Side-chain changes in a helical minibinder against a phage-type head-tail adaptor

The target is a head-tail adaptor from Nocardiopsaceae, possibly a single domain of the full protein.

Target sequence: MPLMTPHRVMVRHQTSDGRDAYGNETFSWVEAQADVYLSAEEARADAETNIGEHRWRLIAPASLRLERGDRIEWGGRAFTVTAAPFAPLDPVTGAPTHIEAAIEEAS

Starting binder, the first incumbent: MSEKDREILEELKELKSKLKVVLERLKTENKTEEDYEQYKYFLEYVKFFIEYVAKLKTDNEEVKKELREVEELYDEVKKLIEEKMRKLN

The two are predicted to dock like this:
Amino acid sequence: MPLMTPHRVMVRHQTSDGRDAYGNETFSWVEAQADVYLSAEEARADAETNIGEHRWRLIAPASLRLERGDRIEWGGRAFTVTAAPFAPLDPVTGAPTHIEAAIEEAS
Amino acid sequence: MSEKDREILEELKELKSKLKVVLERLKTENKTEEDYEQYKYFLEYVKFFIEYVAKLKTDNEEVKKELREVEELYDEVKKLIEEKMRKLN
């Protein structure tokens, strides 16, 4: 598994810290480095749209905690996790082996 | 042999073993559509690893041999999954 993670990224997760004295919700970022695999999807899946230009796939060890809305930073580039990650099962044991996530580059 | 090559060989051999198990199950068992989708996710991982190893352009002959064997099994499993899924409909 670890050999498929050549890209070192910063993963940032925004979490609620409760409310301030005025009742406004407050937030903080939790961040951690992770080794992942980043793969660009097709640049154009359809000639009528540009959806594929910013779409990427992230593959990571099953131990990485990742949620929709998390931010990924890699080499000065920034991405957002656009859907809940999923964990494909090992075809022999039935156990989760890694996670995959759809991410979209911010431009 | 480098440590990186050793790690690559270990993963290639593990994937080969898993591909053989999947292939045998596809030949001998009827699976659900969900099971076939999980096998497709596994194949996507195998494909990414094949491409990763290919990009390294190793000169280690044992790695090259195992990569070819994994590629062949990958292709065979992929074809059989596609055939099996077509028959579900």
């Amino acid at each position: 598994m670890p050999l498929m993670t050549p890209h070192r990224v910063m993963v940032r997760h925004q979490t609620s810290d409760g409310r301030d004295a005025y009742g406004n919700e407050t937030f903080s970022w939790v961040e951690a480095q992770a080794d992942v695999y980043l793969s660009a999807e097709e640049a154009r899946a359809d000639a009528e749209t540009n959806i594929g230009e910013h779409r990427w796939r992230l593959i990571a060890p099953a131990s990485l905690r990742l949620e929709r809305g998390d931010r990924i930073e890699w080499g000065g580039r920034a991405f957002t996790v656009t859907a809940a990650p999923f964990a494909p099962l090992d075809p022999v044991t039935g156990a989760p082996t890694h996670i995959e996530a759809a991410i979209e580059e911010a431009s | 042999m480098s440590e990186k090559d050793r790690e690559i060989l270990e993963e290639l051999k593990e994937l080969k073993s898993k591909l053989k198990v999947v292939l045998e199950r596809l030949k001998t068992e009827n699976k659900t559509e969900e099971d076939y989708e999980q096998y497709k996710y596994f194949l996507e991982y195998v494909k990414f690893f094949i491409e990763y190893v290919a990009k390294l352009k190793t000169d280690n002959e044992e790695v090259k041999k195992e990569l070819r064997e994994v590629e062949e099994l990958y292709d065979e499993v992929k074809k059989l999954i596609e055939e099996k899924m077509r028959k579900l409909n």

The structures and binding effects described here are all computed, not measured; they are plausible, but they remain predictions.

For this binder, the mutation F48Y is predicted to be binding-neutral, so the starting design remains the incumbent. F48 lies on helix 2 and packs against Y37 and I59, on the target's strands. Y48 keeps both contacts and adds a side-chain hydrogen bond to the backbone of M4. The ring survives the change, which may be why little shifts; the extra hydrogen bond brings no predicted gain.

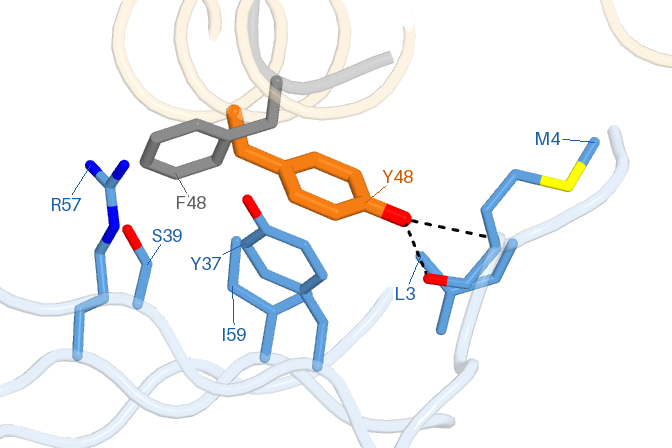
Close-up of F48Y, with the old side chain in gray, the new one in orange and target residues L3, M4, Y37, S39, R57 and I59 in blue. Throughout, dashed lines are the polar contacts of just the one model drawn; the text counts only contacts that most of the models share.

F42Q, also on helix 2, is likely to be detrimental to binding the target relative to the incumbent, which is therefore kept. F42 packs on P91, in the target's 86–92 loop. Q42 has no reliably modelled placement there. A polar amide is probably a poor substitute for an aromatic ring against proline.

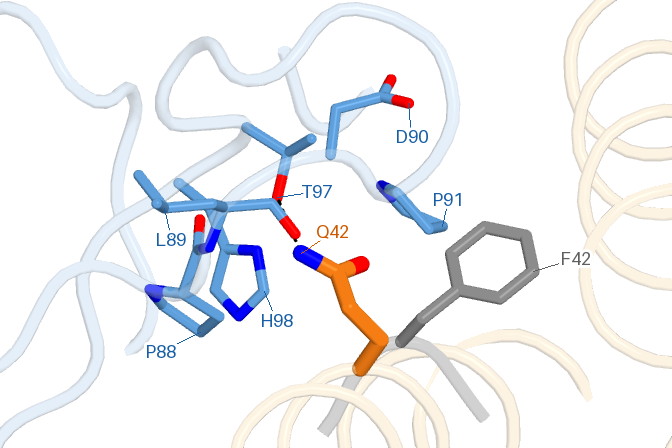
Close-up of F42Q with target residues P88, L89, D90, P91, T97 and H98.

The next variant is V21L+R25K, both on helix 1, and its predicted binding to the target is weaker than that of the incumbent, which stands. V21 packs on V92, while the side chain of R25 hydrogen-bonds to the backbone of P91. Neither replacement settles into a dependable modelled position. Both mutations are conservative in character, so exact size and shape may matter here, but the pair cannot be separated.

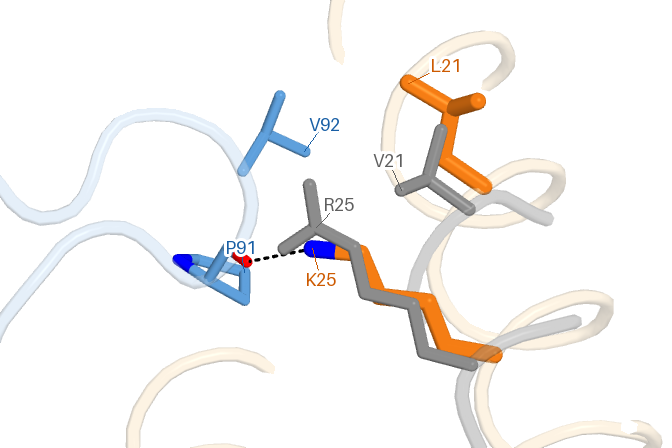
Close-up of V21L and R25K with target residues P91 and V92.

For this binder, Q38I+Y41N is predicted to help binding, and the variant becomes the new incumbent. On helix 2, Q38 packs on L89 and hydrogen-bonds to its backbone; I38 gives up that bond but packs on both L89 and P91. Y41 packs on F86 and P88, whereas N41 makes only marginal contact with them. Y45 also loses its packing on M1. The broader greasy contact of I38 plausibly suits this loop, though the gain belongs to the pair.

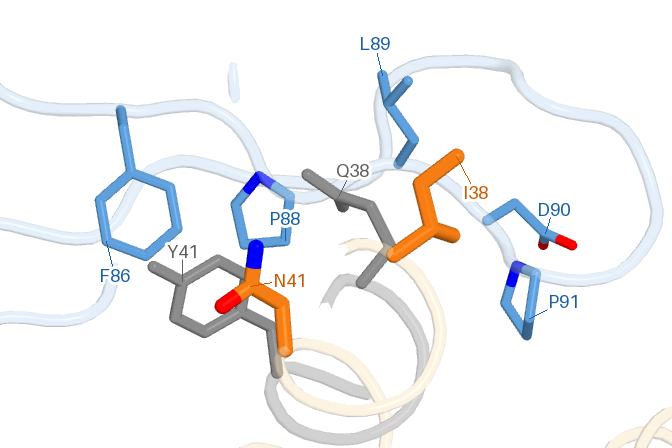
Close-up of Q38I and Y41N with target residues F86, P88, L89, D90 and P91.

E7D, on helix 1, is likely to be neutral for binding the target relative to the incumbent, and it is not carried forward. E7 has no steady contact with the target, and D7 comes only fleetingly close to P2. The acidic charge is unchanged and the side chain is merely shorter, so a small effect is unsurprising.

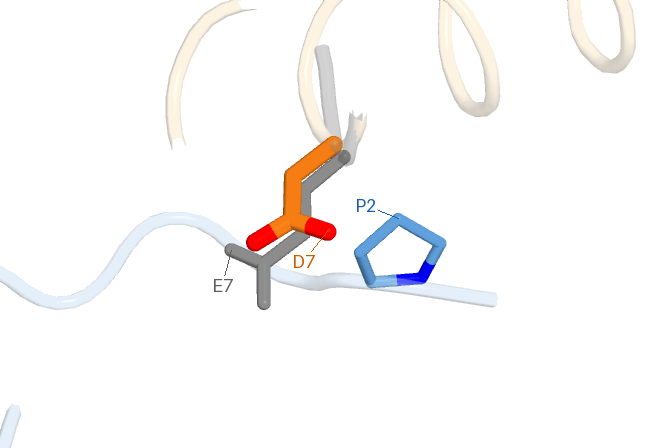
Close-up of E7D with target residue P2.

E10D+E11I changes two neighbours on helix 1, and the variant's predicted binding is on par with that of the incumbent, which is retained. Position 10 makes no steady target contact before or after. E11 makes none either, but I11 packs on P2 and M4 in the target's N-terminal loop. E14 also gains packing on P2, and Y45 on M1 and I59. Why these added contacts yield no predicted improvement is not apparent from the model.

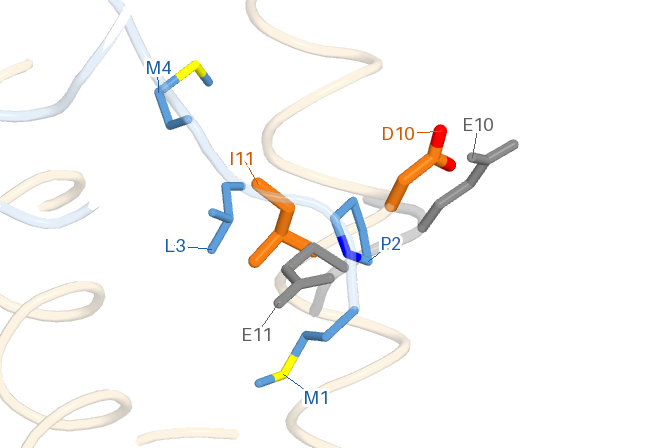
Close-up of E10D and E11I with target residues M1, P2, L3 and M4.

For this binder, E11R+I38L is predicted to hinder binding, and the incumbent keeps its place. R11 packs on P2 and M4, and its side chain hydrogen-bonds to the backbone of L3, where E11 had no steady contact. L38 packs on L89 and P91 just as I38 does. F42 and Y45 even gain contacts with the N-terminal loop. The contacts therefore do not explain the loss, and neither mutation can be singled out.

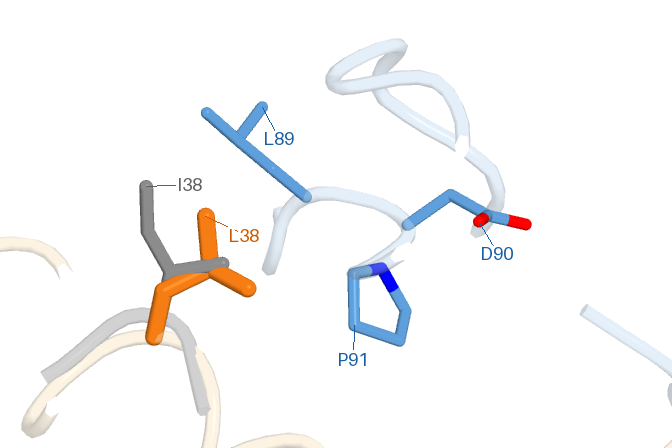
Close-up of I38L with target residues L89, D90 and P91.

E44R, on helix 2, is likely to be strongly beneficial for binding the target relative to the incumbent, and it is carried forward as the new one. E44 has no steady target contact, although in the starting design it sits near E100, a like charge. R44 instead forms a salt bridge with E100, despite also lying close to the positively charged R57. Y45, F48 and Y52 gain packing on M4, R57 and P6 respectively. Matching a positive side chain to an acidic target residue is the likeliest reason for the large predicted gain.

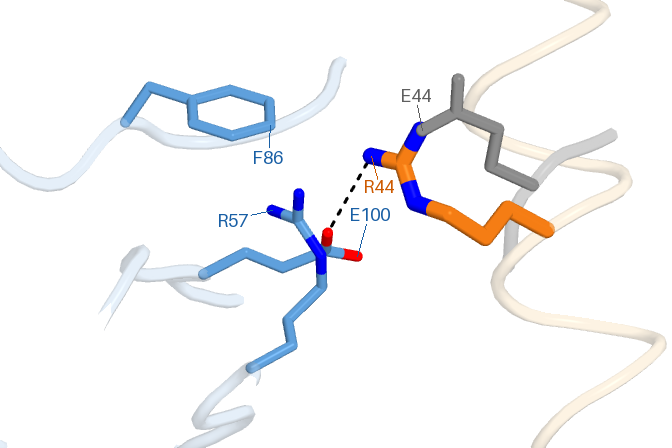
Close-up of E44R with target residues R57, F86 and E100.

I38V+Y39F places two mutations side by side on helix 2, and the variant's predicted binding is on par with that of the incumbent, which is unchanged. V38 still packs on L89 and P91, and F39 still packs on P91, while N41 gains contact with F86. Both replacements keep the nonpolar surface facing the loop, which probably accounts for the small effect.

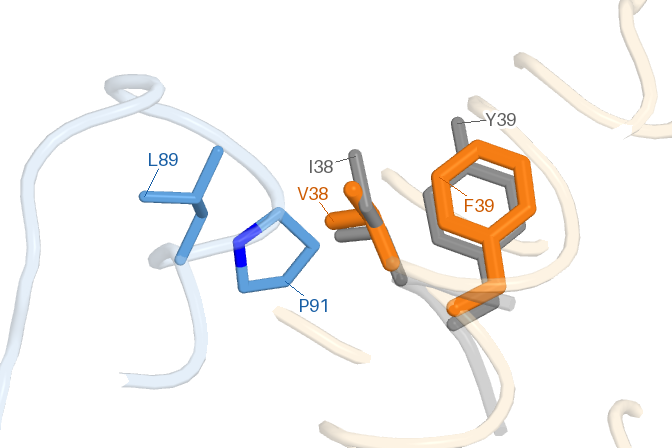
Close-up of I38V and Y39F with target residues L89 and P91.

For this binder, Y39L+R44P is predicted to hinder binding severely, so the incumbent stays. L39 keeps the packing on P91. P44, however, loses the salt bridge with E100 and makes only slight contact with R57; Y45 and F48 also lose their packing on M4 and R57. Proline is poorly suited to the middle of a helix and carries no charge, so R44P is the more suspect change, though the variant does not isolate it.

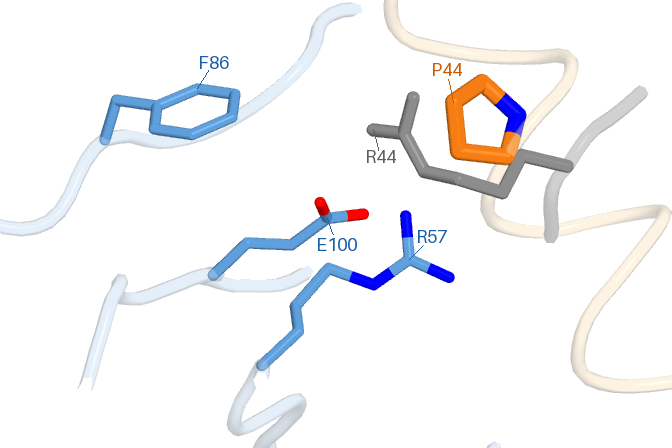
Close-up of R44P with target residues R57, F86 and E100.

Y52V, towards the far end of helix 2, is likely to be strongly detrimental to binding the target relative to the incumbent, which is kept. Y52 packs on M4, P6 and Y37. V52 still reaches M4 and Y37 but loses P6, and Y45 and F48 both lose their contact with M4. The smaller side chain presumably fills this pocket less well than the aromatic ring.

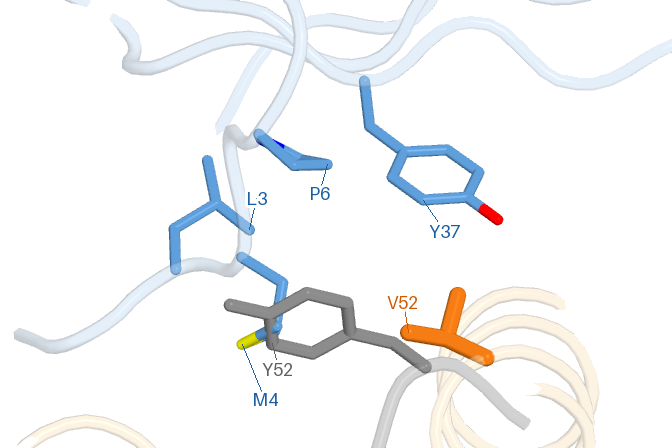
Close-up of Y52V with target residues L3, M4, P6 and Y37.

The K18S variant alters helix 1, and its predicted binding to the target is far weaker than that of the incumbent, which remains in place. K18 packs on D90 and V92 and forms a salt bridge with D90. S18 keeps a hydrogen bond to D90 and packing on V92, but has no charge to pair with the aspartate. I38 also loses its contacts with L89 and P91, and Y52 its contact with P6. Loss of the charge pair is a reasonable inference for the cause.

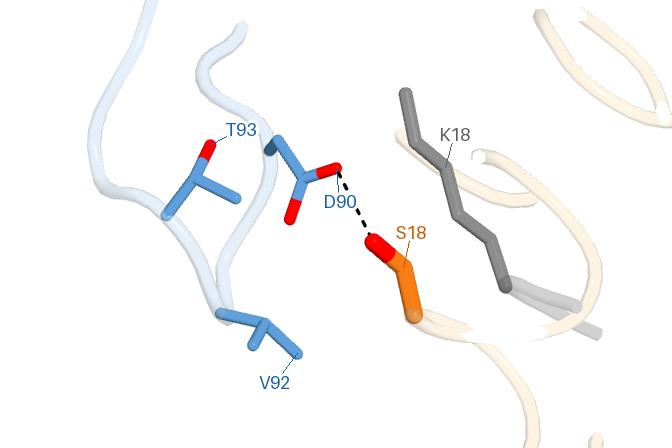
Close-up of K18S with target residues D90, V92 and T93.

For this binder, I38L+F42Y is predicted to hinder binding severely, and the incumbent is retained. L38 packs on L89 and P91 as before, and Y42 keeps P91 while adding T97. Elsewhere, Y45 loses M4 and Y52 loses P6. The local contacts look intact, so they do not account for the size of the drop, and the two mutations remain entangled.

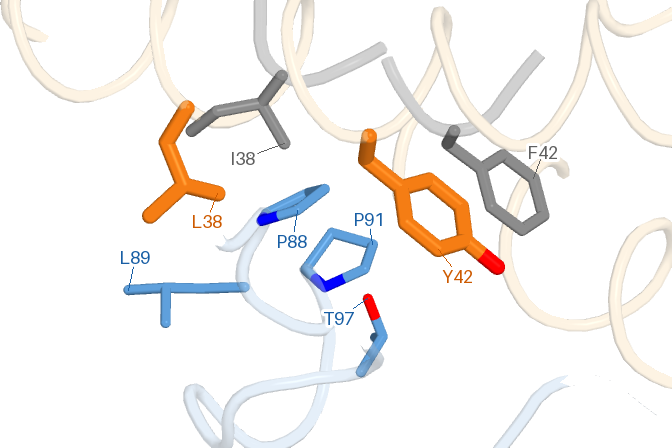
Close-up of I38L and F42Y with target residues P88, L89, P91 and T97.

E11D+F48A is likely to be beneficial for binding the target relative to the incumbent, and the variant takes over that role. On helix 1, E11 makes only passing contact with M1 and L3, whereas D11 packs on P2. Nearby, the side chain of E14 gains a hydrogen bond to the backbone of M1, L15 packs on P2, and K18 exchanges packing on D90 for packing on M1. On helix 2, F48 packs on M4, Y37, S39, R57 and I59, and A48 retains only faint contact with most of them. Losing so large a side chain would not obviously help, so the improvement may reflect the new contacts around the N-terminal loop; the pair leaves this open.

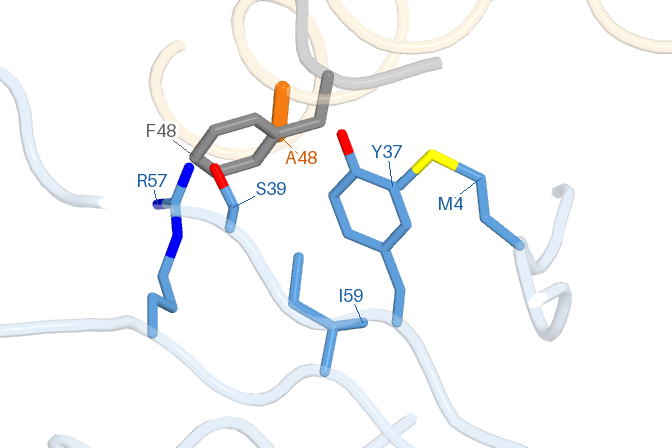
Close-up of F48A with target residues M4, Y37, S39, R57 and I59.

E10A+F49Y combines a helix 1 mutation with one on helix 2, and the variant's predicted binding is on par with that of the incumbent, which stands. Position 10 has no steady target contact with either residue. F49 and Y49 both pack on P2 and M4. Retaining the aromatic ring probably preserves what matters at position 49.

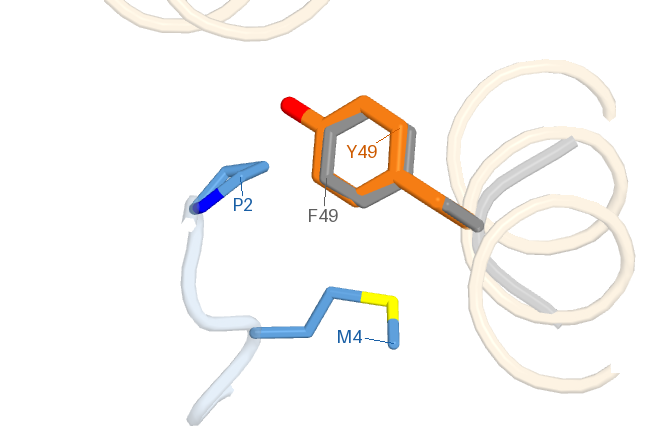
Close-up of F49Y with target residues P2 and M4.

For this binder, E14Q+R44M is predicted to be binding-neutral, and the incumbent is kept. Q14 reproduces the contacts of E14: a side-chain hydrogen bond to the backbone of M1 and packing on M1 and P2. R44 forms salt bridges with E41 and E100, which M44 cannot. M44 does keep the packing on R57 and the hydrogen bond made to R57 by the binder's own backbone. Removing a positive charge from beside R57 may offset the lost salt bridges.

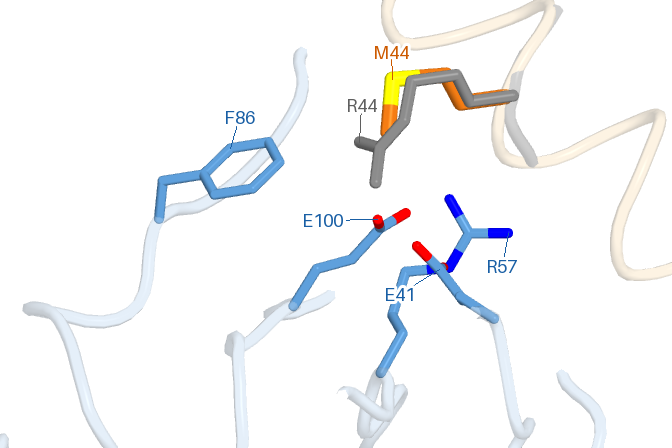
Close-up of R44M with target residues E41, R57, F86 and E100.

E33K, on helix 2, is likely to be neutral for binding the target relative to the incumbent, which does not change. The mutation reverses a charge, but neither E33 nor K33 makes steady contact with the target, so there is little for the new charge to act on directly.

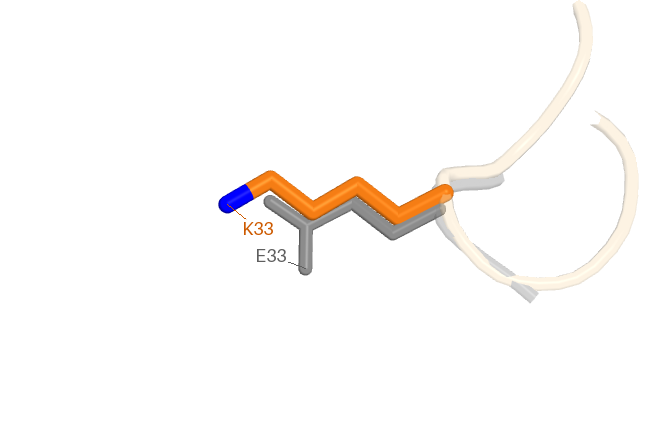
Close-up of E33K, with no target residue near enough to be drawn.

E29R+K55E reverses one charge in a loop and another on helix 2, and the variant's predicted binding is on par with that of the incumbent, which is retained. None of the four side chains involved has a steady target contact, which fits the absence of a clear effect.

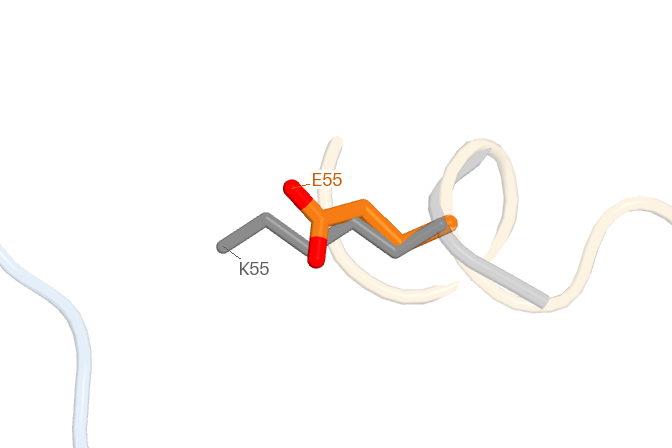
Close-up of K55E, with no target residue near enough to be drawn.

For this binder, K16R+D75E is predicted to be binding-neutral, and neither mutation is adopted. Position 16 is on helix 1 and position 75 on helix 3. Each keeps its charge, and neither touches the target steadily before or after.

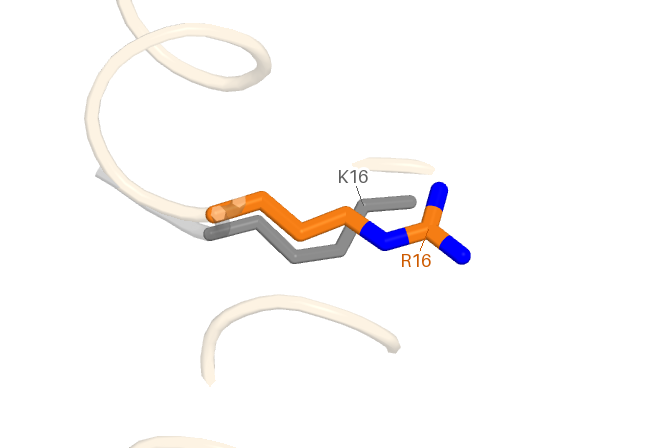
Close-up of K16R, with no target residue near enough to be drawn.

The overall best is therefore the E11D+F48A variant, which also carries Q38I, Y41N and E44R. Its binding is predicted to be far stronger than that of the starting design.

Final binder sequence: MSEKDREILEDLKELKSKLKVVLERLKTENKTEEDYEIYKNFLRYVKAFIEYVAKLKTDNEEVKKELREVEELYDEVKKLIEEKMRKLN

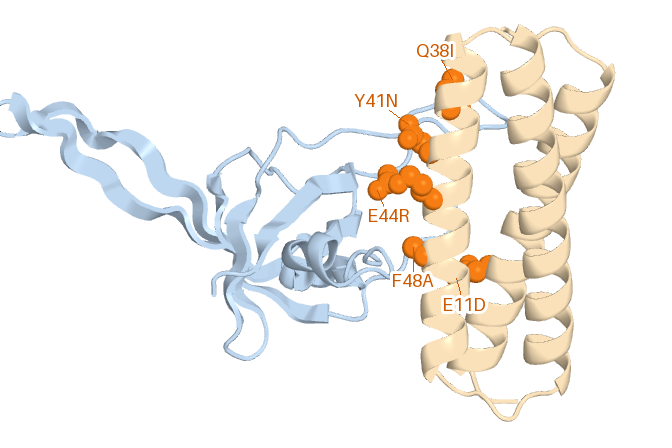
The whole final complex, with the target in pale blue, the binder in pale orange and the side chains that differ from the start as orange spheres.

Taken together, the predictions favor a binder that grips two loops of this target, the N-terminal one and the one spanning residues 86–92, and meets the charged strand residues between them. Against the 86–92 loop, position 18 favors lysine, which can pair with D90; serine is predicted to be much worse. Position 42 favors phenylalanine over glutamine, while tyrosine is tested only beside I38L. Position 38 suits a branched nonpolar side chain: isoleucine arrives in a favorable pair and valine is tolerated in another, whereas leucine appears only in two unfavorable pairs. V21 and R25 are best left alone, although their replacements are tested only together.

Near E41, R57 and E100, position 44 favors arginine over glutamate by a wide margin. Methionine appears tolerable alongside E14Q, so the positive charge may not be essential, but proline is best avoided. Around the N-terminal loop and Y37, tyrosine at position 52 is strongly preferred to valine, and an aromatic residue serves at position 49. Position 48 is more permissive: tyrosine is neutral, and alanine is accepted in a favorable pair with E11D. At position 11, added contacts from isoleucine or arginine bring no predicted benefit in the combinations tried, so more contact is not a reliable guide. Changes at positions without steady target contact, such as 10, 16, 29, 33, 55 and 75, are predicted to matter little.